Designing a minibinder against a Burkholderia DUF6878 protein

The binder covers a mixed surface of helix, strand and loop on a DUF6878 domain-containing protein from Burkholderia. A target helix carries acidic and nonpolar side chains, nearby strands offer arginines and a tryptophan, and glycine-rich loops expose their backbone. The binder is a three-helix minibinder of 76 residues.

Target sequence: MNAAAVSPDALLTANKPILLHALRSVGAASAVVSYSGSGDEGNANEVHIFDADNAVIAPTIEVEVNEATSLYGDGKWTTNPVVRVRPLVEALSDFADWAIALYHSGFQDGNGGEGDVTFDVESGTVRMDHRAAYIEYDHQAHDL

Starting binder: NRERIIGQLKRFMKRALEKTEEKDLESAIEKFGAAYARLVSLLELNKNDPEFVKELEEIFDEFEKEFIKRFEEANS

This is the structural model for those sequences.
Amino acid sequence: MNAAAVSPDALLTANKPILLHALRSVGAASAVVSYSGSGDEGNANEVHIFDADNAVIAPTIEVEVNEATSLYGDGKWTTNPVVRVRPLVEALSDFADWAIALYHSGFQDGNGGEGDVTFDVESGTVRMDHRAAYIEYDHQAHDL
Amino acid sequence: NRERIIGQLKRFMKRALEKTEEKDLESAIEKFGAAYARLVSLLELNKNDPEFVKELEEIFDEFEKEFIKRFEEANS
């Protein structure tokens, strides 16, 4: 029996304003998390952060983000939301991983896929553009 | 995207095993808890795909055995 899951929707909703604020604080205009291939350990997401002049910047700040953790006690697992301090780049990548899990997991995309999760600081929006890999592309966009 | 979800889970598993190898046992326990929490959420998201659920559970079971083995070796 599994402990009650922490809702990925709730994590994305809570973390979106945190990540946009952090991006603004380092002078970013946007961030793009790119994913491709199978996503195994050798195909980690790529994160690029851009200033208002579209130049790549490499901030090293950390952010307090919402995550899920599990603890074992009294013969069972308990899963709870927690706040953790993570490098901004890692937090952006993890946000994208949850978005992929929410919208493009499992059997509907058996050949894998590629895409981008774009954070737009000025408009305060996050958008996922997913391109399923099969005989012809199926482009989908999600406002996150 | 089964492979991508599996890769995501494996990254969490690798972090936990790395902390055990470093003998940072408090951090290893934290990373194991994060991996388990990720598993629980992924199982719920994919509950309508029982073959994938079984695959994720089997992958995690193998990891748990390896983690316990390495944790006990590091803690000795």

Nothing here has been made or tested; all structures and outcomes are computed. Every change is in the binder, and each mutant is compared with the parent, the best design so far.

Would glutamate 30 to tyrosine be a gain or a loss for binding?

Result: A predicted loss. In the parent, Glu30 on the second helix forms a salt bridge with target Arg84. Tyrosine lacks the charge for this, a likely cause, although the mutant's position on the target is uncertain.

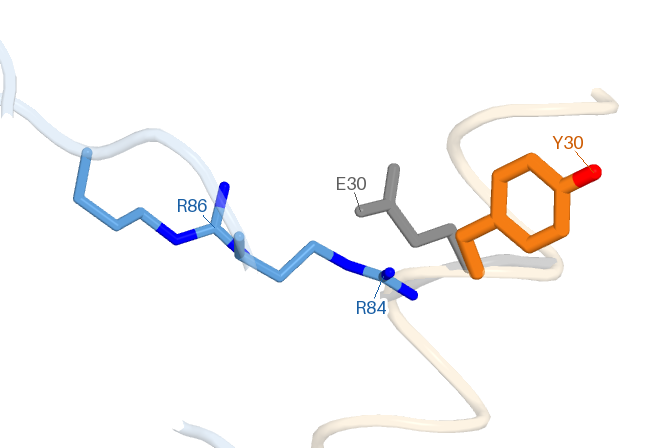
Glutamate 30 to tyrosine, overlaid on the parent's pose near target Arg84 and Arg86, with the old side chain gray, the new one orange and target residues blue. Only one of the repeated predictions is pictured each time, with dashes for its possible hydrogen bonds; a bond that most other predictions lack is treated as absent in the text.

Should lysine 14 to valine go into the affinity-maturation round?

Result: Optional; predicted binding seems unaffected, and the parent stays. Neither side chain keeps a steady contact with the target from this first-helix position.

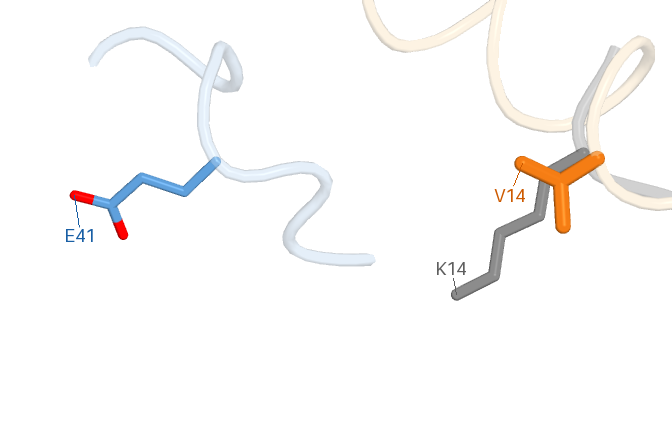
Lysine 14 to valine, near target Glu41.

Does a mutant with glutamine 8 to glycine, alanine 37 to serine and glutamate 57 to arginine bind more tightly than the parent?

Result: No; predicted binding is far weaker, and the complex cannot be modelled reliably. The parent's Gln8 hydrogen-bonds to the backbone of target Asp97, its Ala37 fits against target Ala68 and Thr69, and its Glu57 has no lasting contact. Glycine may loosen the first helix, or serine may suit the snug site poorly.

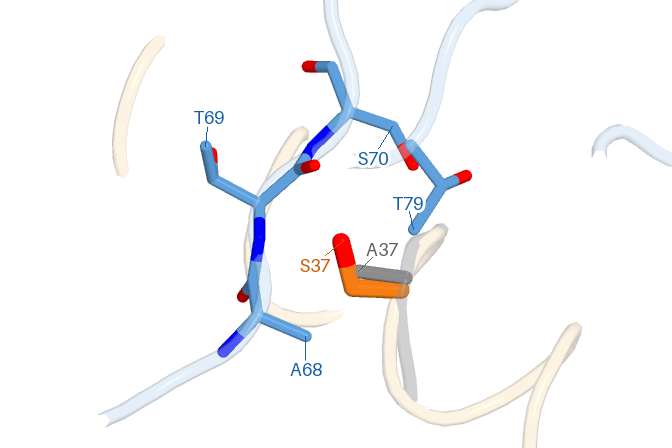
Alanine 37 to serine, overlaid on the parent's pose beside target Ala68, Thr69 and Ser70.

Is tyrosine 36 to histidine, with arginine 38 to phenylalanine, a downgrade?

Result: No, a large predicted upgrade, and this becomes the parent. On the second helix, His36 keeps tyrosine's contacts with target Ser70 and Trp77 and adds a hydrogen bond to that serine. Phe38 gives up a salt bridge to target Asp94 but lies against Asp97, Trp98 and Ala101. Covering this partly nonpolar patch may help, though the two changes share the credit.

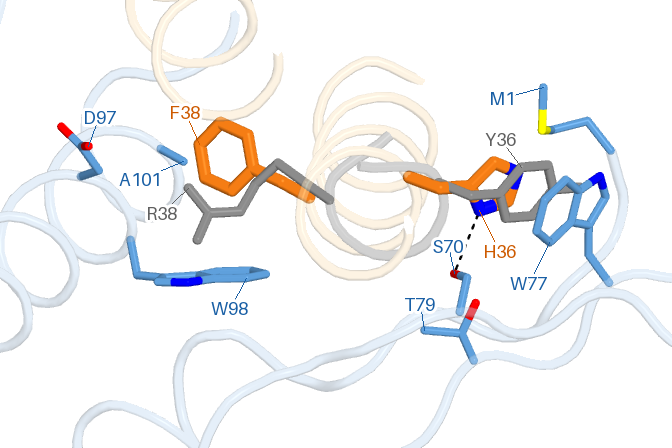
Tyrosine 36 to histidine and arginine 38 to phenylalanine, with target Ser70, Trp77, Asp97, Trp98 and Ala101.

How is binding affected by leucine 39 to glutamine and leucine 45 to proline?

Result: Very negatively, by prediction, leaving no dependable placement. Binder Leu45 normally rests against target Ala101 and Leu102, and proline probably distorts its helix. Binder Leu39 has no regular target partner but may support the fold.

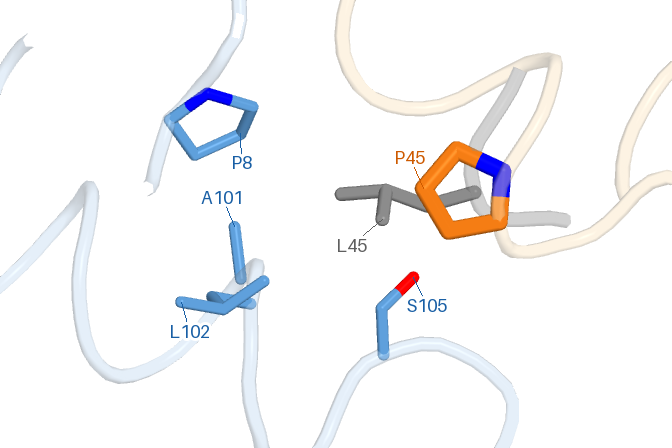
Leucine 45 to proline, overlaid on the parent's pose near target Ala101 and Leu102.

Would asparagine 1 to aspartate be a gain or a loss?

Result: Neither one is predicted, so the parent stays. The binder's first residue trades a hydrogen bond to the backbone of target His104 and contact with Asp109 for contact with Gly112, suggesting an adaptable tip.

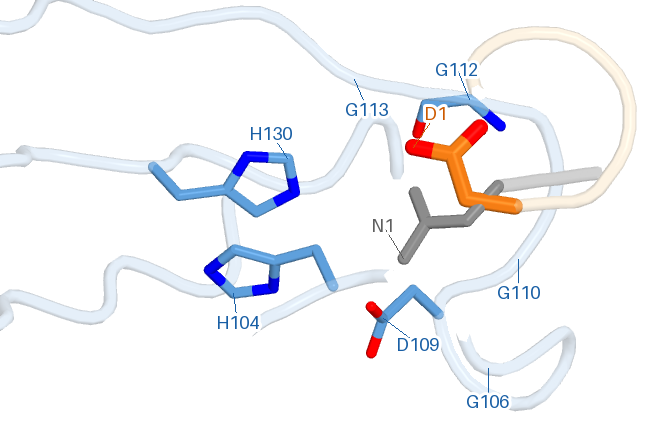
Asparagine 1 to aspartate, near target His104, Asp109 and Gly112.

Should arginine 15 to alanine and phenylalanine 38 to leucine go forward?

Result: No; they seem to undermine predicted binding severely. Ala15 loses the parent's salt bridge to target Asp94, while Leu38 reaches target Trp98 but no longer Asp97 or Ala101. Both changes reduce contact with the same target helix, and either could be costly.

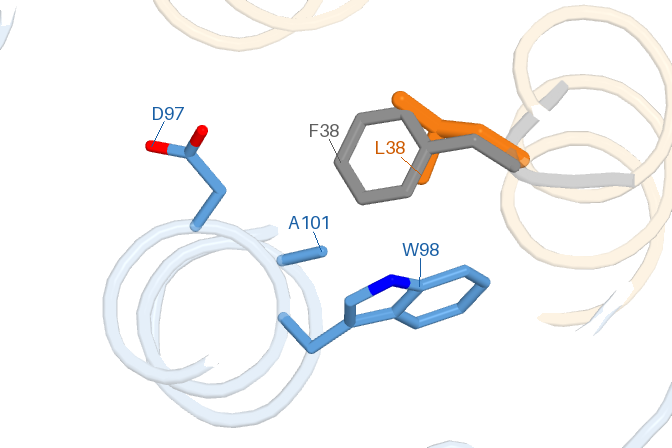
Phenylalanine 38 to leucine, with target Asp97, Trp98 and Ala101.

Does combining isoleucine 5 to valine, lysine 10 to arginine and glutamate 44 to phenylalanine tighten binding?

Result: No; computed binding is weaker. Val5 still meets target Ser105, Arg10 keeps target Asp40 and Glu41, and Phe44 leans more fully on target Ala5. Binder Gln8 loses its hydrogen bond, but the contacts offer no clear explanation.

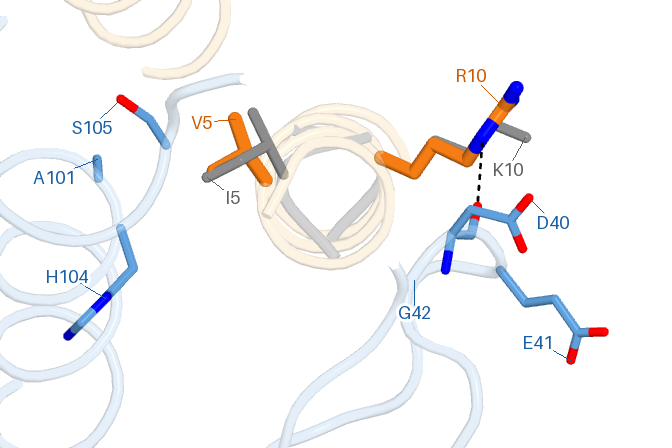
Lysine 10 to arginine and isoleucine 5 to valine, with target Asp40, Glu41 and Ser105.

Should arginine 15 to lysine be considered a downgrade?

Result: No, a predicted upgrade, and it is carried forward. Arg15 pairs with target Asp94 alone, whereas Lys15 bridges both Glu90 and Asp94. Its compact charged tip apparently fits better between these acids, one helical turn apart.

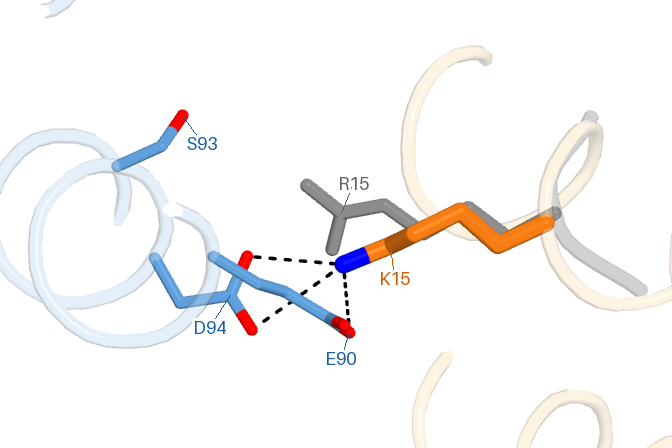
Arginine 15 to lysine, with target Glu90 and Asp94.

How do lysine 15 to isoleucine and phenylalanine 32 to alanine affect binding?

Result: Very negatively in the prediction, with the binding arrangement left in doubt. Isoleucine cannot form the salt bridges to target Glu90 and Asp94, and alanine lacks the ring that meets target Trp77. Both losses plausibly contribute.

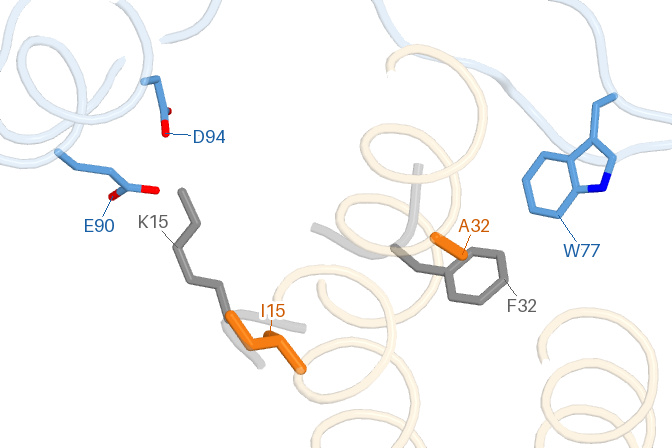
Lysine 15 to isoleucine and phenylalanine 32 to alanine, with target Trp77, Glu90 and Asp94.

Would lysine 31 to threonine plus leucine 45 to valine be a gain or a loss?

Result: A large predicted loss. Thr31 escapes the like charge of target Arg86 but forfeits a salt bridge to Glu90. The shorter Val45 only grazes target Ala101, and both new side chains branch close to the backbone, which may strain the second helix.

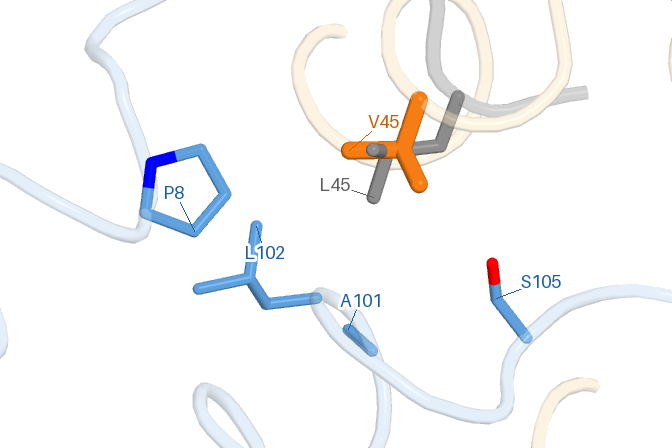
Leucine 45 to valine, near target Ala101, Leu102 and Ser105.

Does glutamate 30 to phenylalanine belong in the affinity-maturation round?

Result: No; it seems to weaken modelled binding. The ring touches target Glu67, Thr69, Val82 and Arg84, but the salt bridges to Arg84 and Arg86 disappear. Binder Lys15 and Lys31 also lose target Glu90. Together with the tyrosine mutant, this suggests that charge matters more here than contact area.

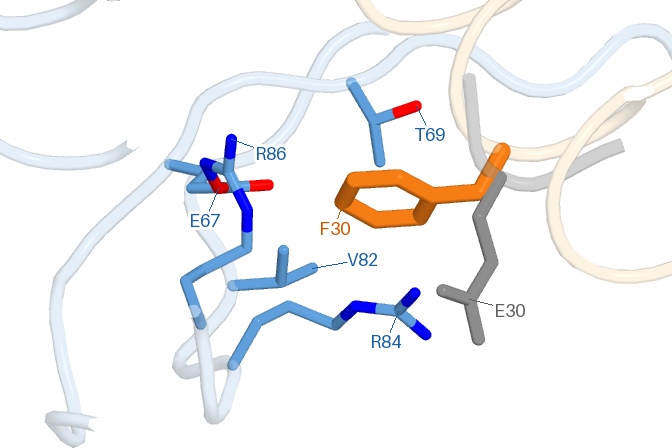
Glutamate 30 to phenylalanine, with target Glu67, Thr69, Val82, Arg84 and Arg86.

Does a mutant with lysine 31 to threonine, phenylalanine 32 to isoleucine and histidine 36 to serine bind more tightly?

Result: No; binding is expected to be far weaker. Thr31 swaps the salt bridge to target Glu90 for a hydrogen bond to Arg86. Ile32 loses target Trp77, and Ser36 loses the hydrogen bond to target Ser70. The smaller side chains may fall short of their former partners.

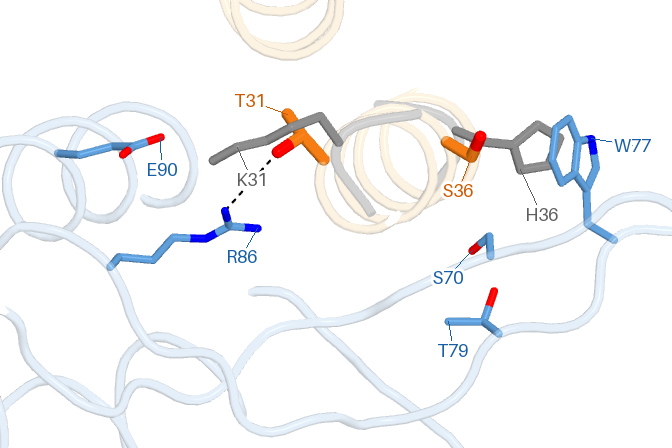
Histidine 36 to serine and lysine 31 to threonine, with target Ser70, Trp77, Arg86 and Glu90.

Is asparagine 1 to serine, with arginine 4 to leucine, a step down from the parent?

Result: No, a predicted step up, and both changes are kept. Ser1 makes a backbone hydrogen bond with target His104 in place of Gly106. Leu4 gives up a hydrogen bond to target Gly113 and nestles against Tyr35, Gly37 and Ile100, while binder Ile5 gains target Ile100 and His104. A nonpolar side chain plausibly suits this patch, though its effect is not isolated.

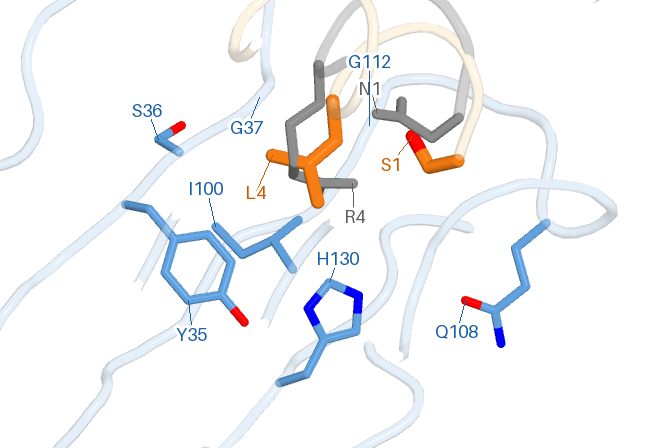
Arginine 4 to leucine and asparagine 1 to serine, with target Tyr35, Gly37, Ile100 and Gly112.

How is binding affected by lysine 10 to arginine, lysine 14 to arginine and phenylalanine 52 to leucine?

Result: Hardly at all, by prediction, and the parent stays. Like the lysines, the arginines hydrogen-bond to the target's loop backbone between Asp40 and Gly42. Position 52, on the third helix, merely brushes target Gly106 either way.

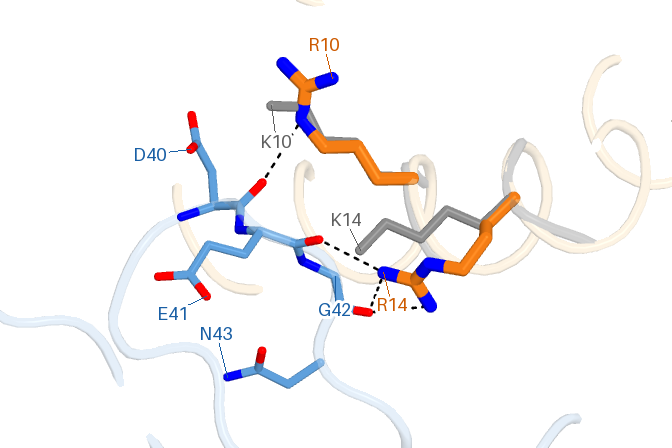
Lysines 10 and 14 to arginine, beside target Asp40, Glu41 and Gly42.

Would serine 1 to threonine and alanine 37 to threonine be a gain or a loss?

Result: A large predicted loss, with no trustworthy model of the complex. The parent's Ala37 sits against target Ala68 and Thr69, its backbone hydrogen-bonded to Ser70, so threonine may crowd the site. The earlier serine at 37 fits that reading, as does the tolerance of position 1, but neither change at 37 is made alone.

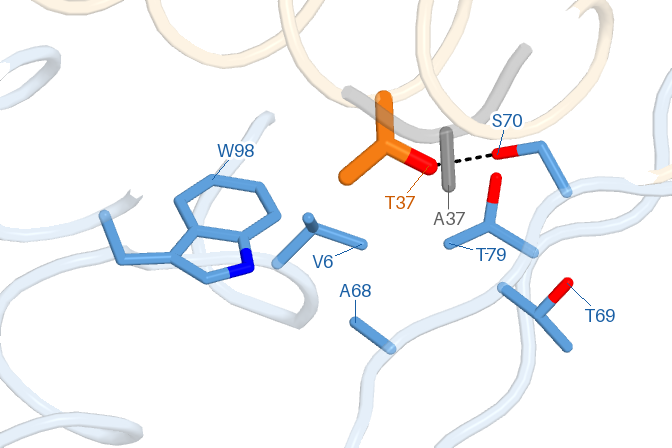
Alanine 37 to threonine, with target Ala68, Thr69 and Ser70.

Should alanine 34 to arginine and glutamate 44 to arginine go forward?

Result: No; they seem to undermine predicted binding. Arg34 gains salt bridges to target Glu67, Glu90 and Asp94 but approaches the positive Arg86. Binder Lys15 loses its bridge to Asp94, suggesting competition for that acid, and Arg44 gives up contact with target Ala5.

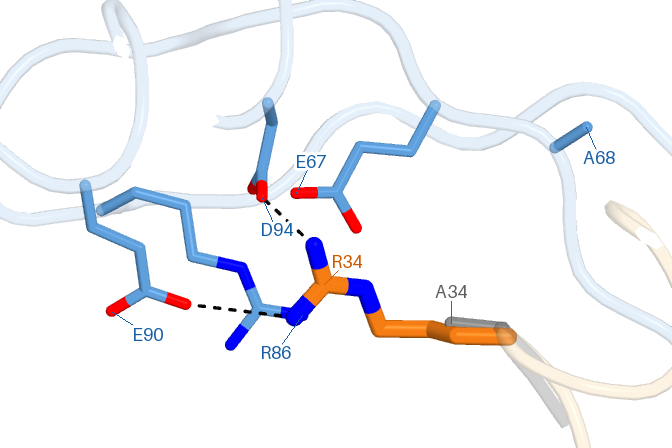
Alanine 34 to arginine, among target Glu67, Arg86, Glu90 and Asp94.

Does a mutant with glutamate 3 to lysine, glycine 7 to alanine and glutamine 8 to alanine bind more tightly?

Result: Yes, it is predicted to, and it becomes the parent. Lys3 and Ala7 both settle against target Asp40, while Ala8 keeps contact with target Asp97. A positive charge probably suits the acidic loop better than a negative one, and the alanines may steady the first helix; their shares cannot be separated.

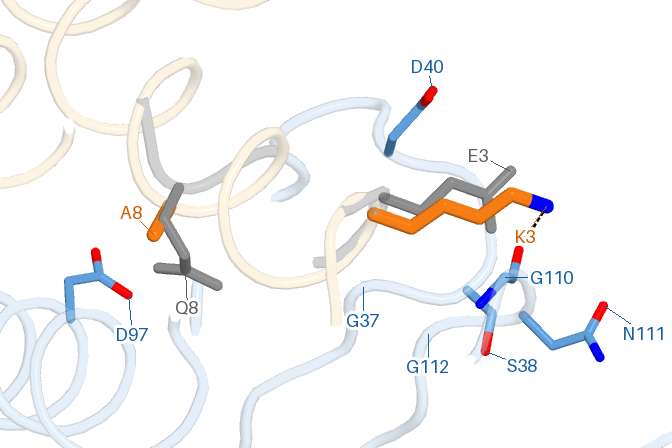
Glutamate 3 to lysine and glutamine 8 to alanine, with target Asp40 and Asp97.

Do alanine 7 to glycine, histidine 36 to arginine and arginine 70 to glutamine amount to a downgrade?

Result: No, essentially a lateral move in the prediction, so the parent stays. Arg36 reproduces histidine's contacts with target Ser70 and Trp77, including the hydrogen bond, and binder position 70 has no lasting target contact. Gly7 only skims target Asp40, hinting that alanine is dispensable there.

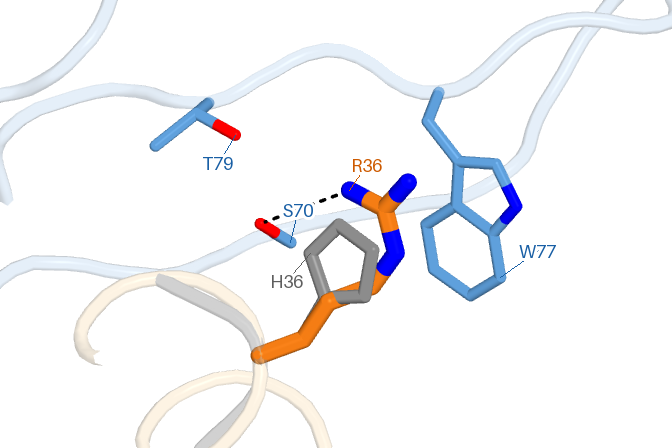
Histidine 36 to arginine, with target Ser70, Trp77 and Thr79.

The best design overall is this last parent, predicted to bind far better than the start, with a confidently modelled interface. It carries Ser1, Lys3, Leu4, Ala7, Ala8, Lys15, His36 and Phe38.

Final binder: SRKLIIAALKRFMKKALEKTEEKDLESAIEKFGAAHAFLVSLLELNKNDPEFVKELEEIFDEFEKEFIKRFEEANS

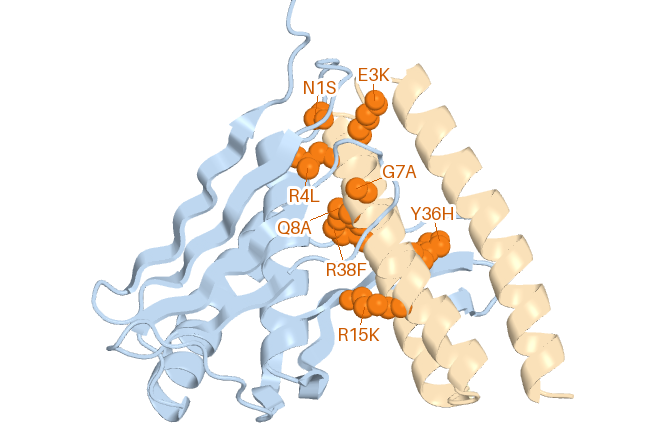
The final complex, with the target pale blue, the binder pale orange and side chains that differ from the start as orange spheres.

What does this target want from a binder? On the first helix, the predictions favor nonpolar residues at 4 and 5 against target Ile100 and His104, and lysine at 15 between target Glu90 and Asp94. Positive side chains at 3, 10, 11 and 14 line the target's Asp40 loop, with lysine or arginine apparently acceptable at 10 and 14.

On the second helix, they favor an acid at 30 for target Arg84 and Arg86, lysine at 31 for target Glu90, and an aromatic ring at 32 for target Trp77. They also favor a side chain at 36 that can hydrogen-bond to target Ser70, alanine at 37, phenylalanine at 38 against target Trp98, and leucine at 45 against target Ala101.

The predictions discourage aromatic residues at 30, arginine at 34, anything larger than alanine at 37, and proline or valine at 45. The preferences for Glu30 and Lys15 rest on single changes; the others are inferred from contacts and combined changes and are less certain.